# Minibinder design against redox-active disulfide protein 2

The target was redox-active disulfide protein 2 from a Heimdallarchaeota archaeon, possibly a single domain of it.

Target sequence: MIKEIEVFGPGCAKCKALKKSAEEAVEKLGWTHVKILYNTDMADVIQRGISATPALAVDGKVVLSGRYLPVNKLVALLQESE

Starting binder sequence: SDEEVEALVKIFGEAAVRILYEAAKAGDKEFVESLIDFMFKNVKSEEERRKLERFARRIERMLREVEERGEG

Modelled complex:
């Protein structure tokens, strides 16, 4: 069971858009206990090996980097990660 | 120079320097700027700062070269 989704980036417009898409995707899926985190700490980004932002991790595993996804595609991605 | 890169690897690690090069090659200006800003906040000496300044100019040239290829 997925417990958290973490969005990484420097706080740019695309990073904020991905965070919003993640919130909407979780709502569409009915995952009321999933925590959505927004991490702008570059030390953490470097530690994770993220070389393109925005990025998204599911329970600590990066599954998307360097692009935004609209809500419907993000729903599909999250269901594959379940 | 190689001396600049070695100094930055000692301060920030090989991974951080590699990630910065990868971001620059991809033309990801916002990420590059964020990484460079992070590095400037974490250097401790004027010597380290000057090495980082020279390195940052090299990264900026890489970003311009990627832009000039016209692919975005």
């Amino acid at each position: 069971m997925i417990k958290e989704i973490e969005v990484f980036g420097p706080g740019c417009a695309k990073c904020k858009a991905l965070k919003k898409s993640a919130e909407e995707a979780v709502e569409k899926l009915g995952w009321t206990h999933v925590k959505i985190l927004y991490n702008t700490d570059m030390a953490d980004v470097i530690q994770r090996g993220i070389s393109a932002t925005p990025a998204l991790a599911v329970d600590g595993k990066v599954v998307l980097s360097g692009r935004y996804l609209p809500v419907n595609k993000l729903v599909a991605l999250l269901q594959e990660s379940e | 120079s190689d001396e600049e890169v070695e100094a930055l690897v000692k301060i920030f690690g090989e991974a951080a320097v590699r990630i910065l090069y990868e971001a620059a090659k991809a033309g990801d200006k916002e990420f590059v700027e964020s990484l460079i800003d992070f590095m400037f906040k974490n250097v401790k000496s004027e010597e380290e700062r000057r090495k980082l300044e020279r390195f940052a100019r090299r990264i900026e040239r890489m970003l311009r070269e990627v832009e000039e290829r016209g692919e975005g």

All structures and outcomes here were computed rather than measured, so the effects are plausible but untested predictions.

## 1. A23->E

The edit A23->E, in the binder's second helix, was predicted to destabilize the complex. A23 had made no steady contact with the target, and with glutamate the binder could not be placed reliably. No lost contact explains this, though the added bulk or charge may have fitted poorly. The starting design remained the baseline.

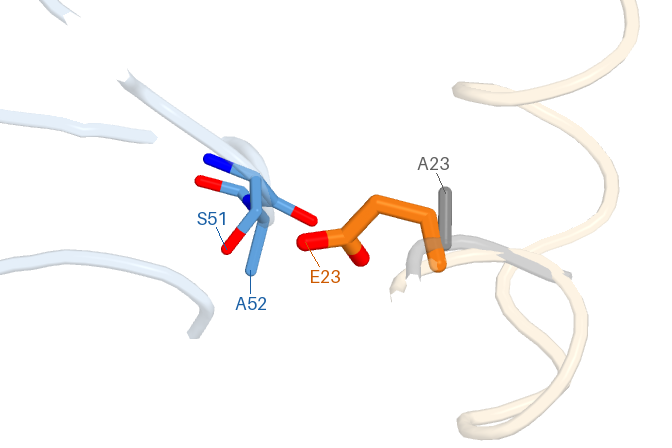
A23->E laid onto the earlier pose near target S51 and A52, with the old side chain gray, the new one orange and target residues blue. Here and below, any dashes link polar atoms that lie close in one sampled model; a bond that most other predictions lack is treated as absent in the text.

## 2. S34->A

With S34->A, in the binder's third helix, predicted binding was much stronger. Both side chains rested against target M42. Alanine probably suited that greasy methionine better than a polar hydroxyl did, and it also favors helix formation. This design became the baseline.

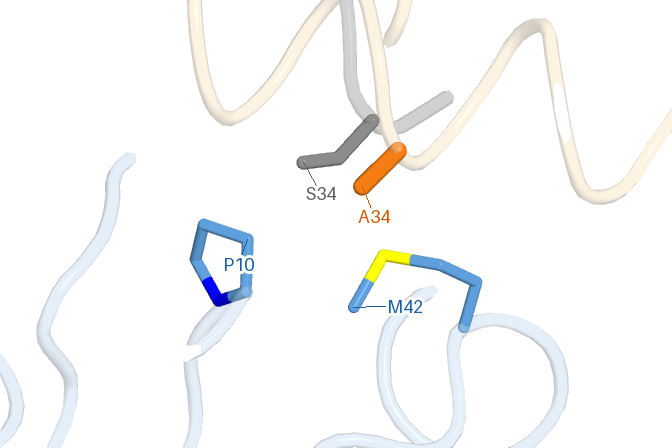
S34->A with target P10 and M42.

## 3. F38->S

F38->S, further along the third helix, was predicted to destabilize the complex greatly. The phenylalanine ring had covered M42, A43 and I46 on a target helix, whereas serine reached only M42. A small polar side chain likely left much of this hydrophobic patch bare, and F38 was retained.

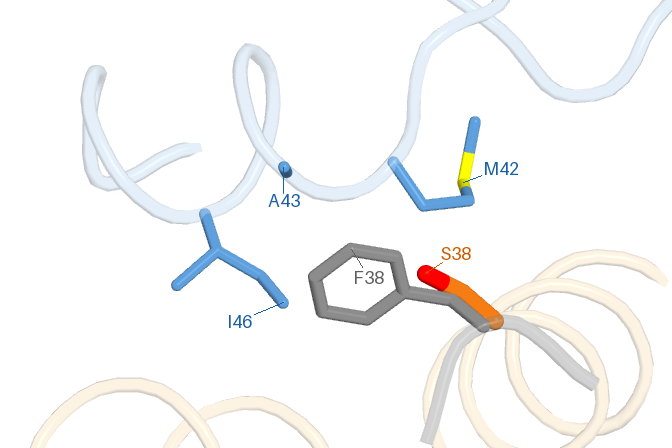
F38->S with target M42, A43 and I46.

## 4. A16->N and F31->V

Together, A16->N and F31->V made predicted binding much weaker. Binder A16, in the second helix, had touched target I46, while F31, in the third, had lain against target M42, V45, S51 and T53. The variant had no dependable placement. A polar amide beside I46 or the loss of the ring could have been responsible, and neither edit was kept.

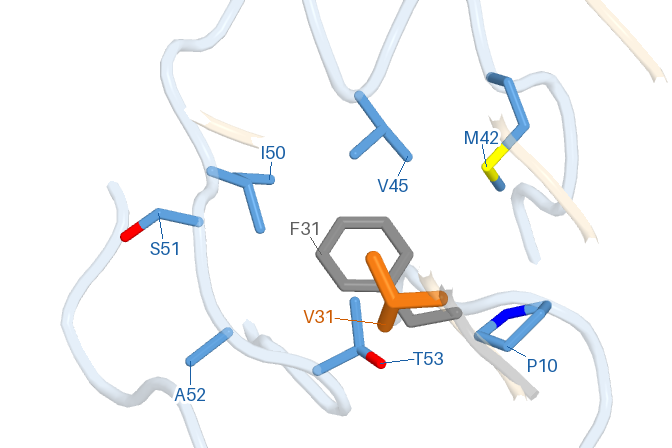
F31->V laid onto the earlier pose, with target P10, M42, V45 and I50 through T53.

## 5. E30->R

Predicted binding was far weaker after E30->R in the third helix. Glutamate had leaned against C12 in a target loop, and arginine traded that contact for a hydrogen bond to the backbone of target P10. The new bond apparently did not offset the lost contact or the reversed charge, so E30 stayed.

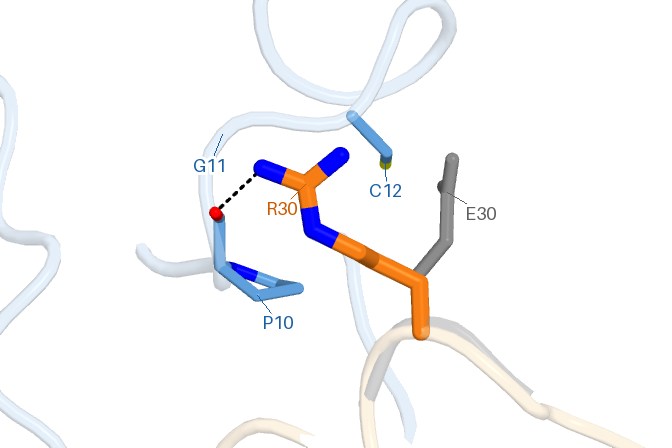
E30->R with target P10, G11 and C12.

## 6. A34->V

The edit A34->V was predicted to destabilize the complex severely. Alanine had fitted against target M42, but valine left the binding mode uncertain. Together with step 2, this suggested a tight space that welcomed a methyl group but not a branched side chain, which is also less suited to a helix. The baseline kept A34.

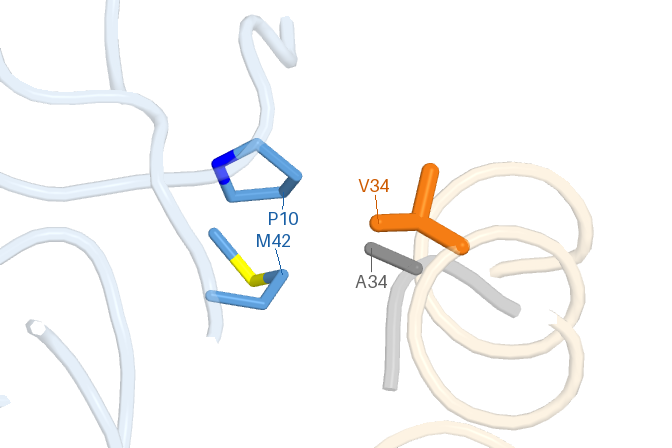
A34->V with target P10 and M42.

## 7. F38->W

F38->W left predicted binding about the same. Tryptophan covered target M42, A43 and I46, just as phenylalanine had. The patch seemed to have room for a larger ring without rewarding it, and the baseline did not change.

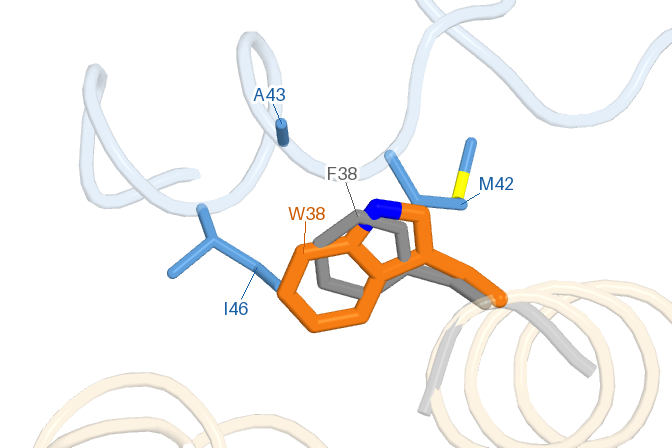
F38->W with target M42, A43 and I46.

## 8. I19->S and D28->Q

The pair I19->S and D28->Q was predicted to destabilize the complex markedly. Binder I19, in the second helix, had bridged target I46 and the loop residues G49, I50 and S51. Binder D28, in a loop, had only grazed target T53. The variant could not be positioned with confidence. Losing isoleucine's nonpolar surface was a plausible cause, but the edits were not tested separately, and both were dropped.

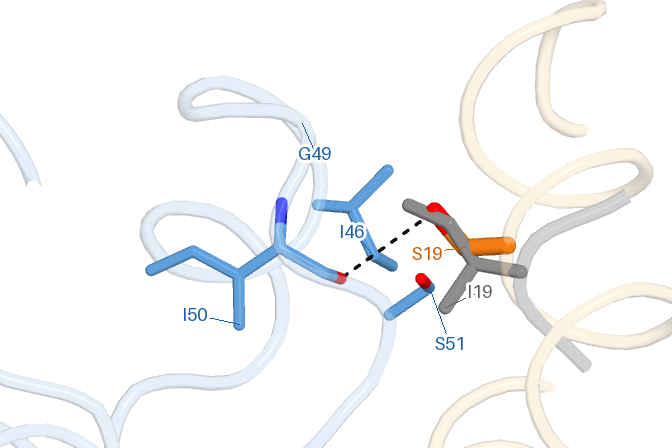
I19->S with target I46, G49, I50 and S51.

## 9. F38->K

With F38->K, predicted binding was much weaker. The ring's contacts with target M42, A43 and I46 gave way to an unresolved binding mode. Lysine is long, but its flexible, charged side chain was probably a poor substitute for a flat hydrophobic face. F38 stayed.

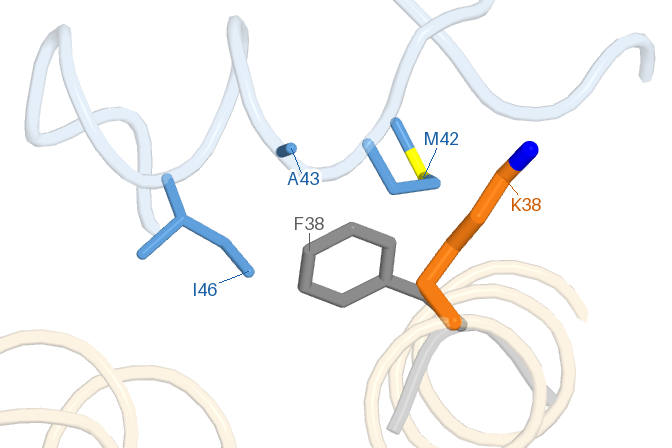
F38->K with target M42, A43 and I46.

## 10. A16->G

A16->G was predicted to destabilize the complex. Alanine's methyl group had sat against target I46, which glycine only brushed. Even this small contact appeared useful, although glycine may also have loosened the binder's second helix. The edit was discarded.

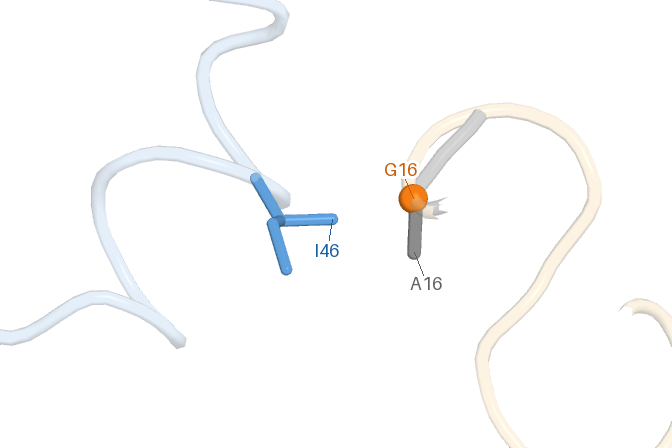
A16->G with target I46.

## 11. F38->A

Predicted binding became far weaker with F38->A. Without the ring over target M42, A43 and I46, no reliable pose emerged. Since alanine is nonpolar and favors helices, the result suggested that this position needed bulk as well as hydrophobicity. The baseline retained F38.

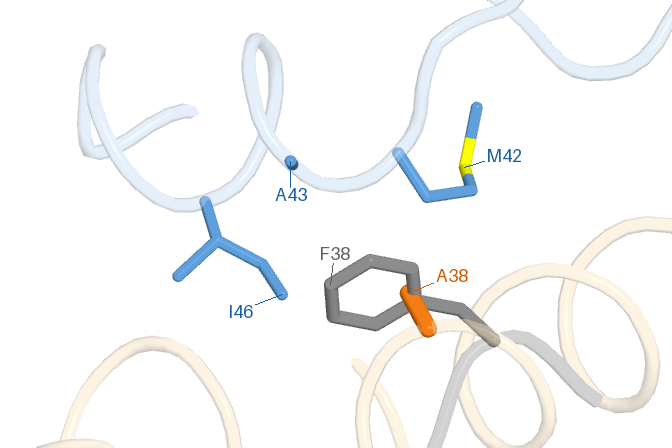
F38->A with target M42, A43 and I46.

## 12. F31->L

F31->L was predicted to destabilize the complex substantially. Phenylalanine had spanned target M42, V45, S51 and T53, and with leucine the binder's placement became uncertain. In this baseline, the smaller side chain may have filled the space between the target's helix and loop too loosely. The edit was set aside.

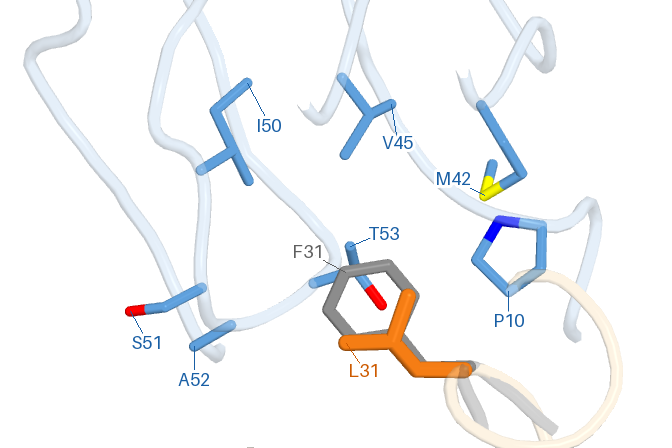
F31->L laid onto the earlier pose, with target P10, M42, V45 and I50 through T53.

## 13. A15->R

A15->R, in the second helix, was predicted to stabilize the complex. Alanine had made no lasting contact with the target. Arginine lay against target I46 and formed a hydrogen bond to the backbone of target Q47. Its long stem and polar tip likely extended the interface at the edge of the hydrophobic patch. This design became the baseline.

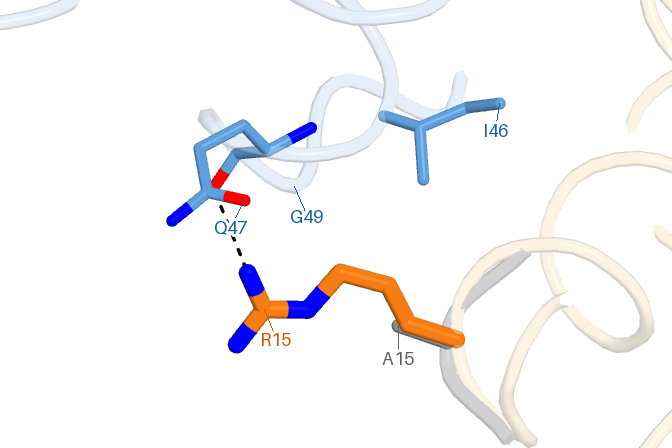
A15->R with target I46, Q47 and G49.

## 14. L35->I

After L35->I in the third helix, predicted binding was weaker. Leucine had nestled against target M42 and I46, while isoleucine made only glancing contact with them. The two side chains are the same size, so branching nearer the backbone probably spoiled the fit. L35 was retained.

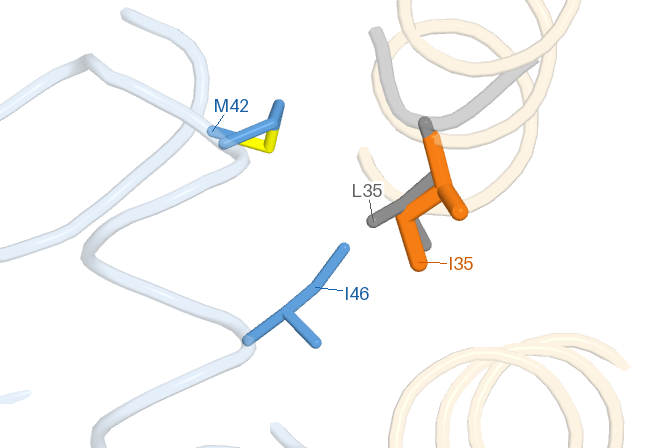
L35->I with target M42 and I46.

## 15. I19->V and F31->L

Combined, I19->V and F31->L were predicted to stabilize the complex. Binder V19 kept the contacts with target G49 and S51 but gave up I46 and I50. Binder L31 kept target M42, S51 and T53 but lost V45 and P10, which F31 had also touched in this baseline. Elsewhere, binder R15 settled against target Q47, binder D28 gained a hydrogen bond to the backbone of target T53, and binder E22 lost its hydrogen bond to target S51.

The smaller side chains may have let the binder seat itself differently. F31->L alone had greatly weakened predicted binding in step 12, so its effect appeared to depend on V19, R15 or both. Neither edit could be credited separately, and both entered the baseline.

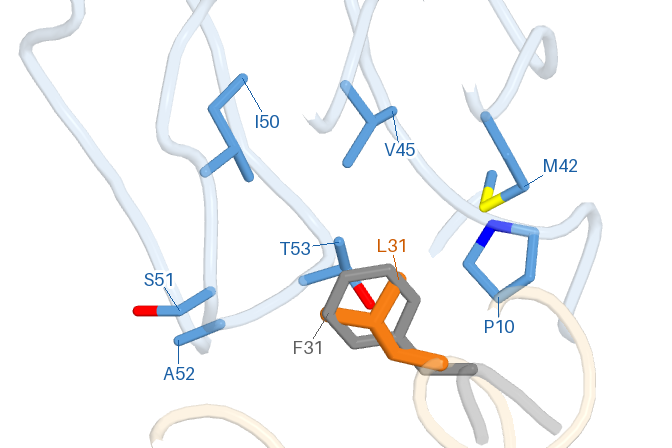
F31->L with target P10, M42, V45 and I50 through T53.

## 16. F38->Y

F38->Y made little difference to predicted binding. Tyrosine preserved the contacts with target M42, A43 and I46, and its hydroxyl added no hydrogen bond to the target. As with tryptophan, an aromatic face seemed to be what mattered. The baseline kept phenylalanine.

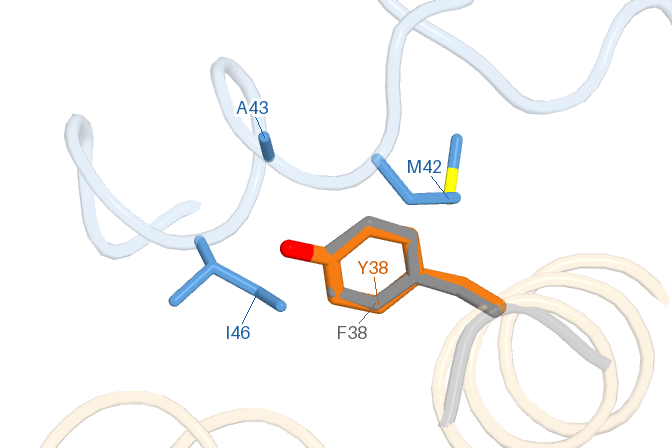
F38->Y with target M42, A43 and I46.

## 17. E22->D

Predicted binding was essentially unchanged by E22->D in the second helix. Glutamate had only skimmed target S51 since step 15, and aspartate did likewise. With the hydrogen bond already gone, shortening the side chain probably had little to disturb. E22 remained.

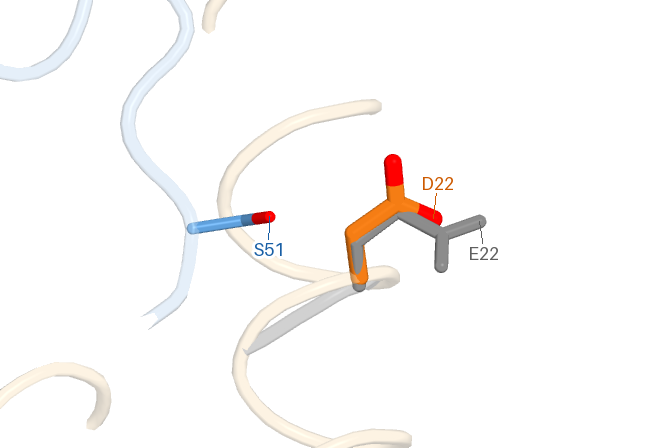
E22->D with target S51.

## 18. L31->N

The edit L31->N was predicted to destabilize the complex sharply. Leucine had rested against target M42, S51 and T53, while asparagine yielded no trustworthy pose. The two have similar shapes, which suggested that a polar amide was unwelcome beside M42. The edit was not kept.

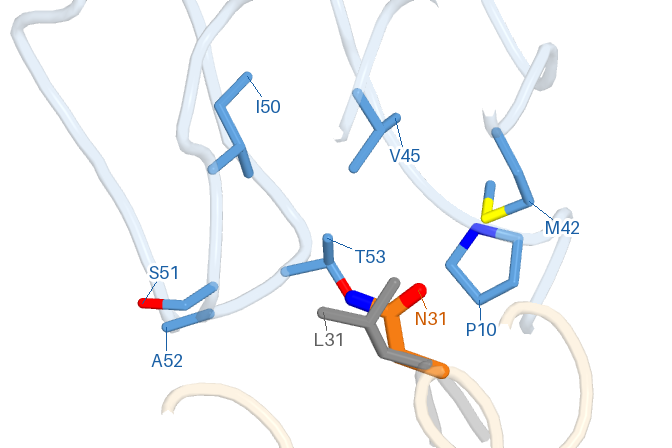
L31->N laid onto the earlier pose, with target P10, M42, V45 and I50 through T53.

## The resulting design

The best design came from step 15 and carried A15->R, I19->V, F31->L and S34->A. Its interface was modelled with confidence, and its predicted binding was much stronger than that of the starting design.

Final binder sequence: SDEEVEALVKIFGERAVRVLYEAAKAGDKELVEALIDFMFKNVKSEEERRKLERFARRIERMLREVEERGEG

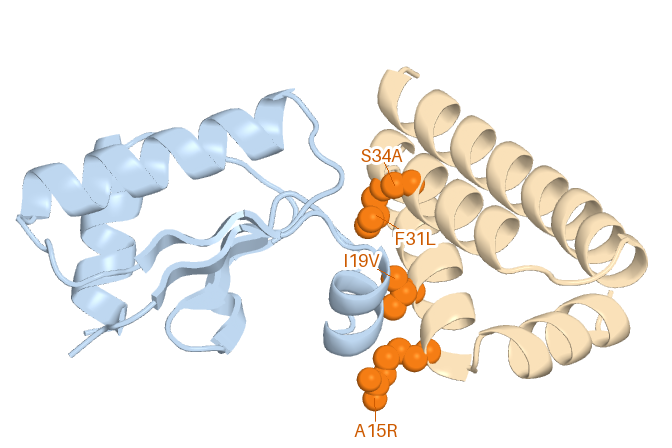
The whole final complex, with the target pale blue, the binder pale orange and side chains that differ from the start as orange spheres.

## What this target wants from a binder

The predictions favored close nonpolar coverage of target M42, A43 and I46. On the binder, that meant an aromatic ring at 38, with F, W and Y about equal, leucine at 35, and alanine at 16 and 34. Nonpolar side chains at binder positions 19 and 31 met the target's G49 to T53 loop, and were best judged together, since L31 was favored only alongside V19 and R15.

Around this core, the predictions favored binder R15, which reached target I46 and hydrogen bonded to Q47. Binder D28 hydrogen bonded to target T53, though its contribution was never isolated, and glutamate at 30, beside target C12, was preferred to arginine. Binder position 22 accepted either acidic residue.

The predictions argued against small or charged side chains at binder position 38, serine or valine at 34, isoleucine at 35, asparagine at 31, glycine at 16 and glutamate at 23.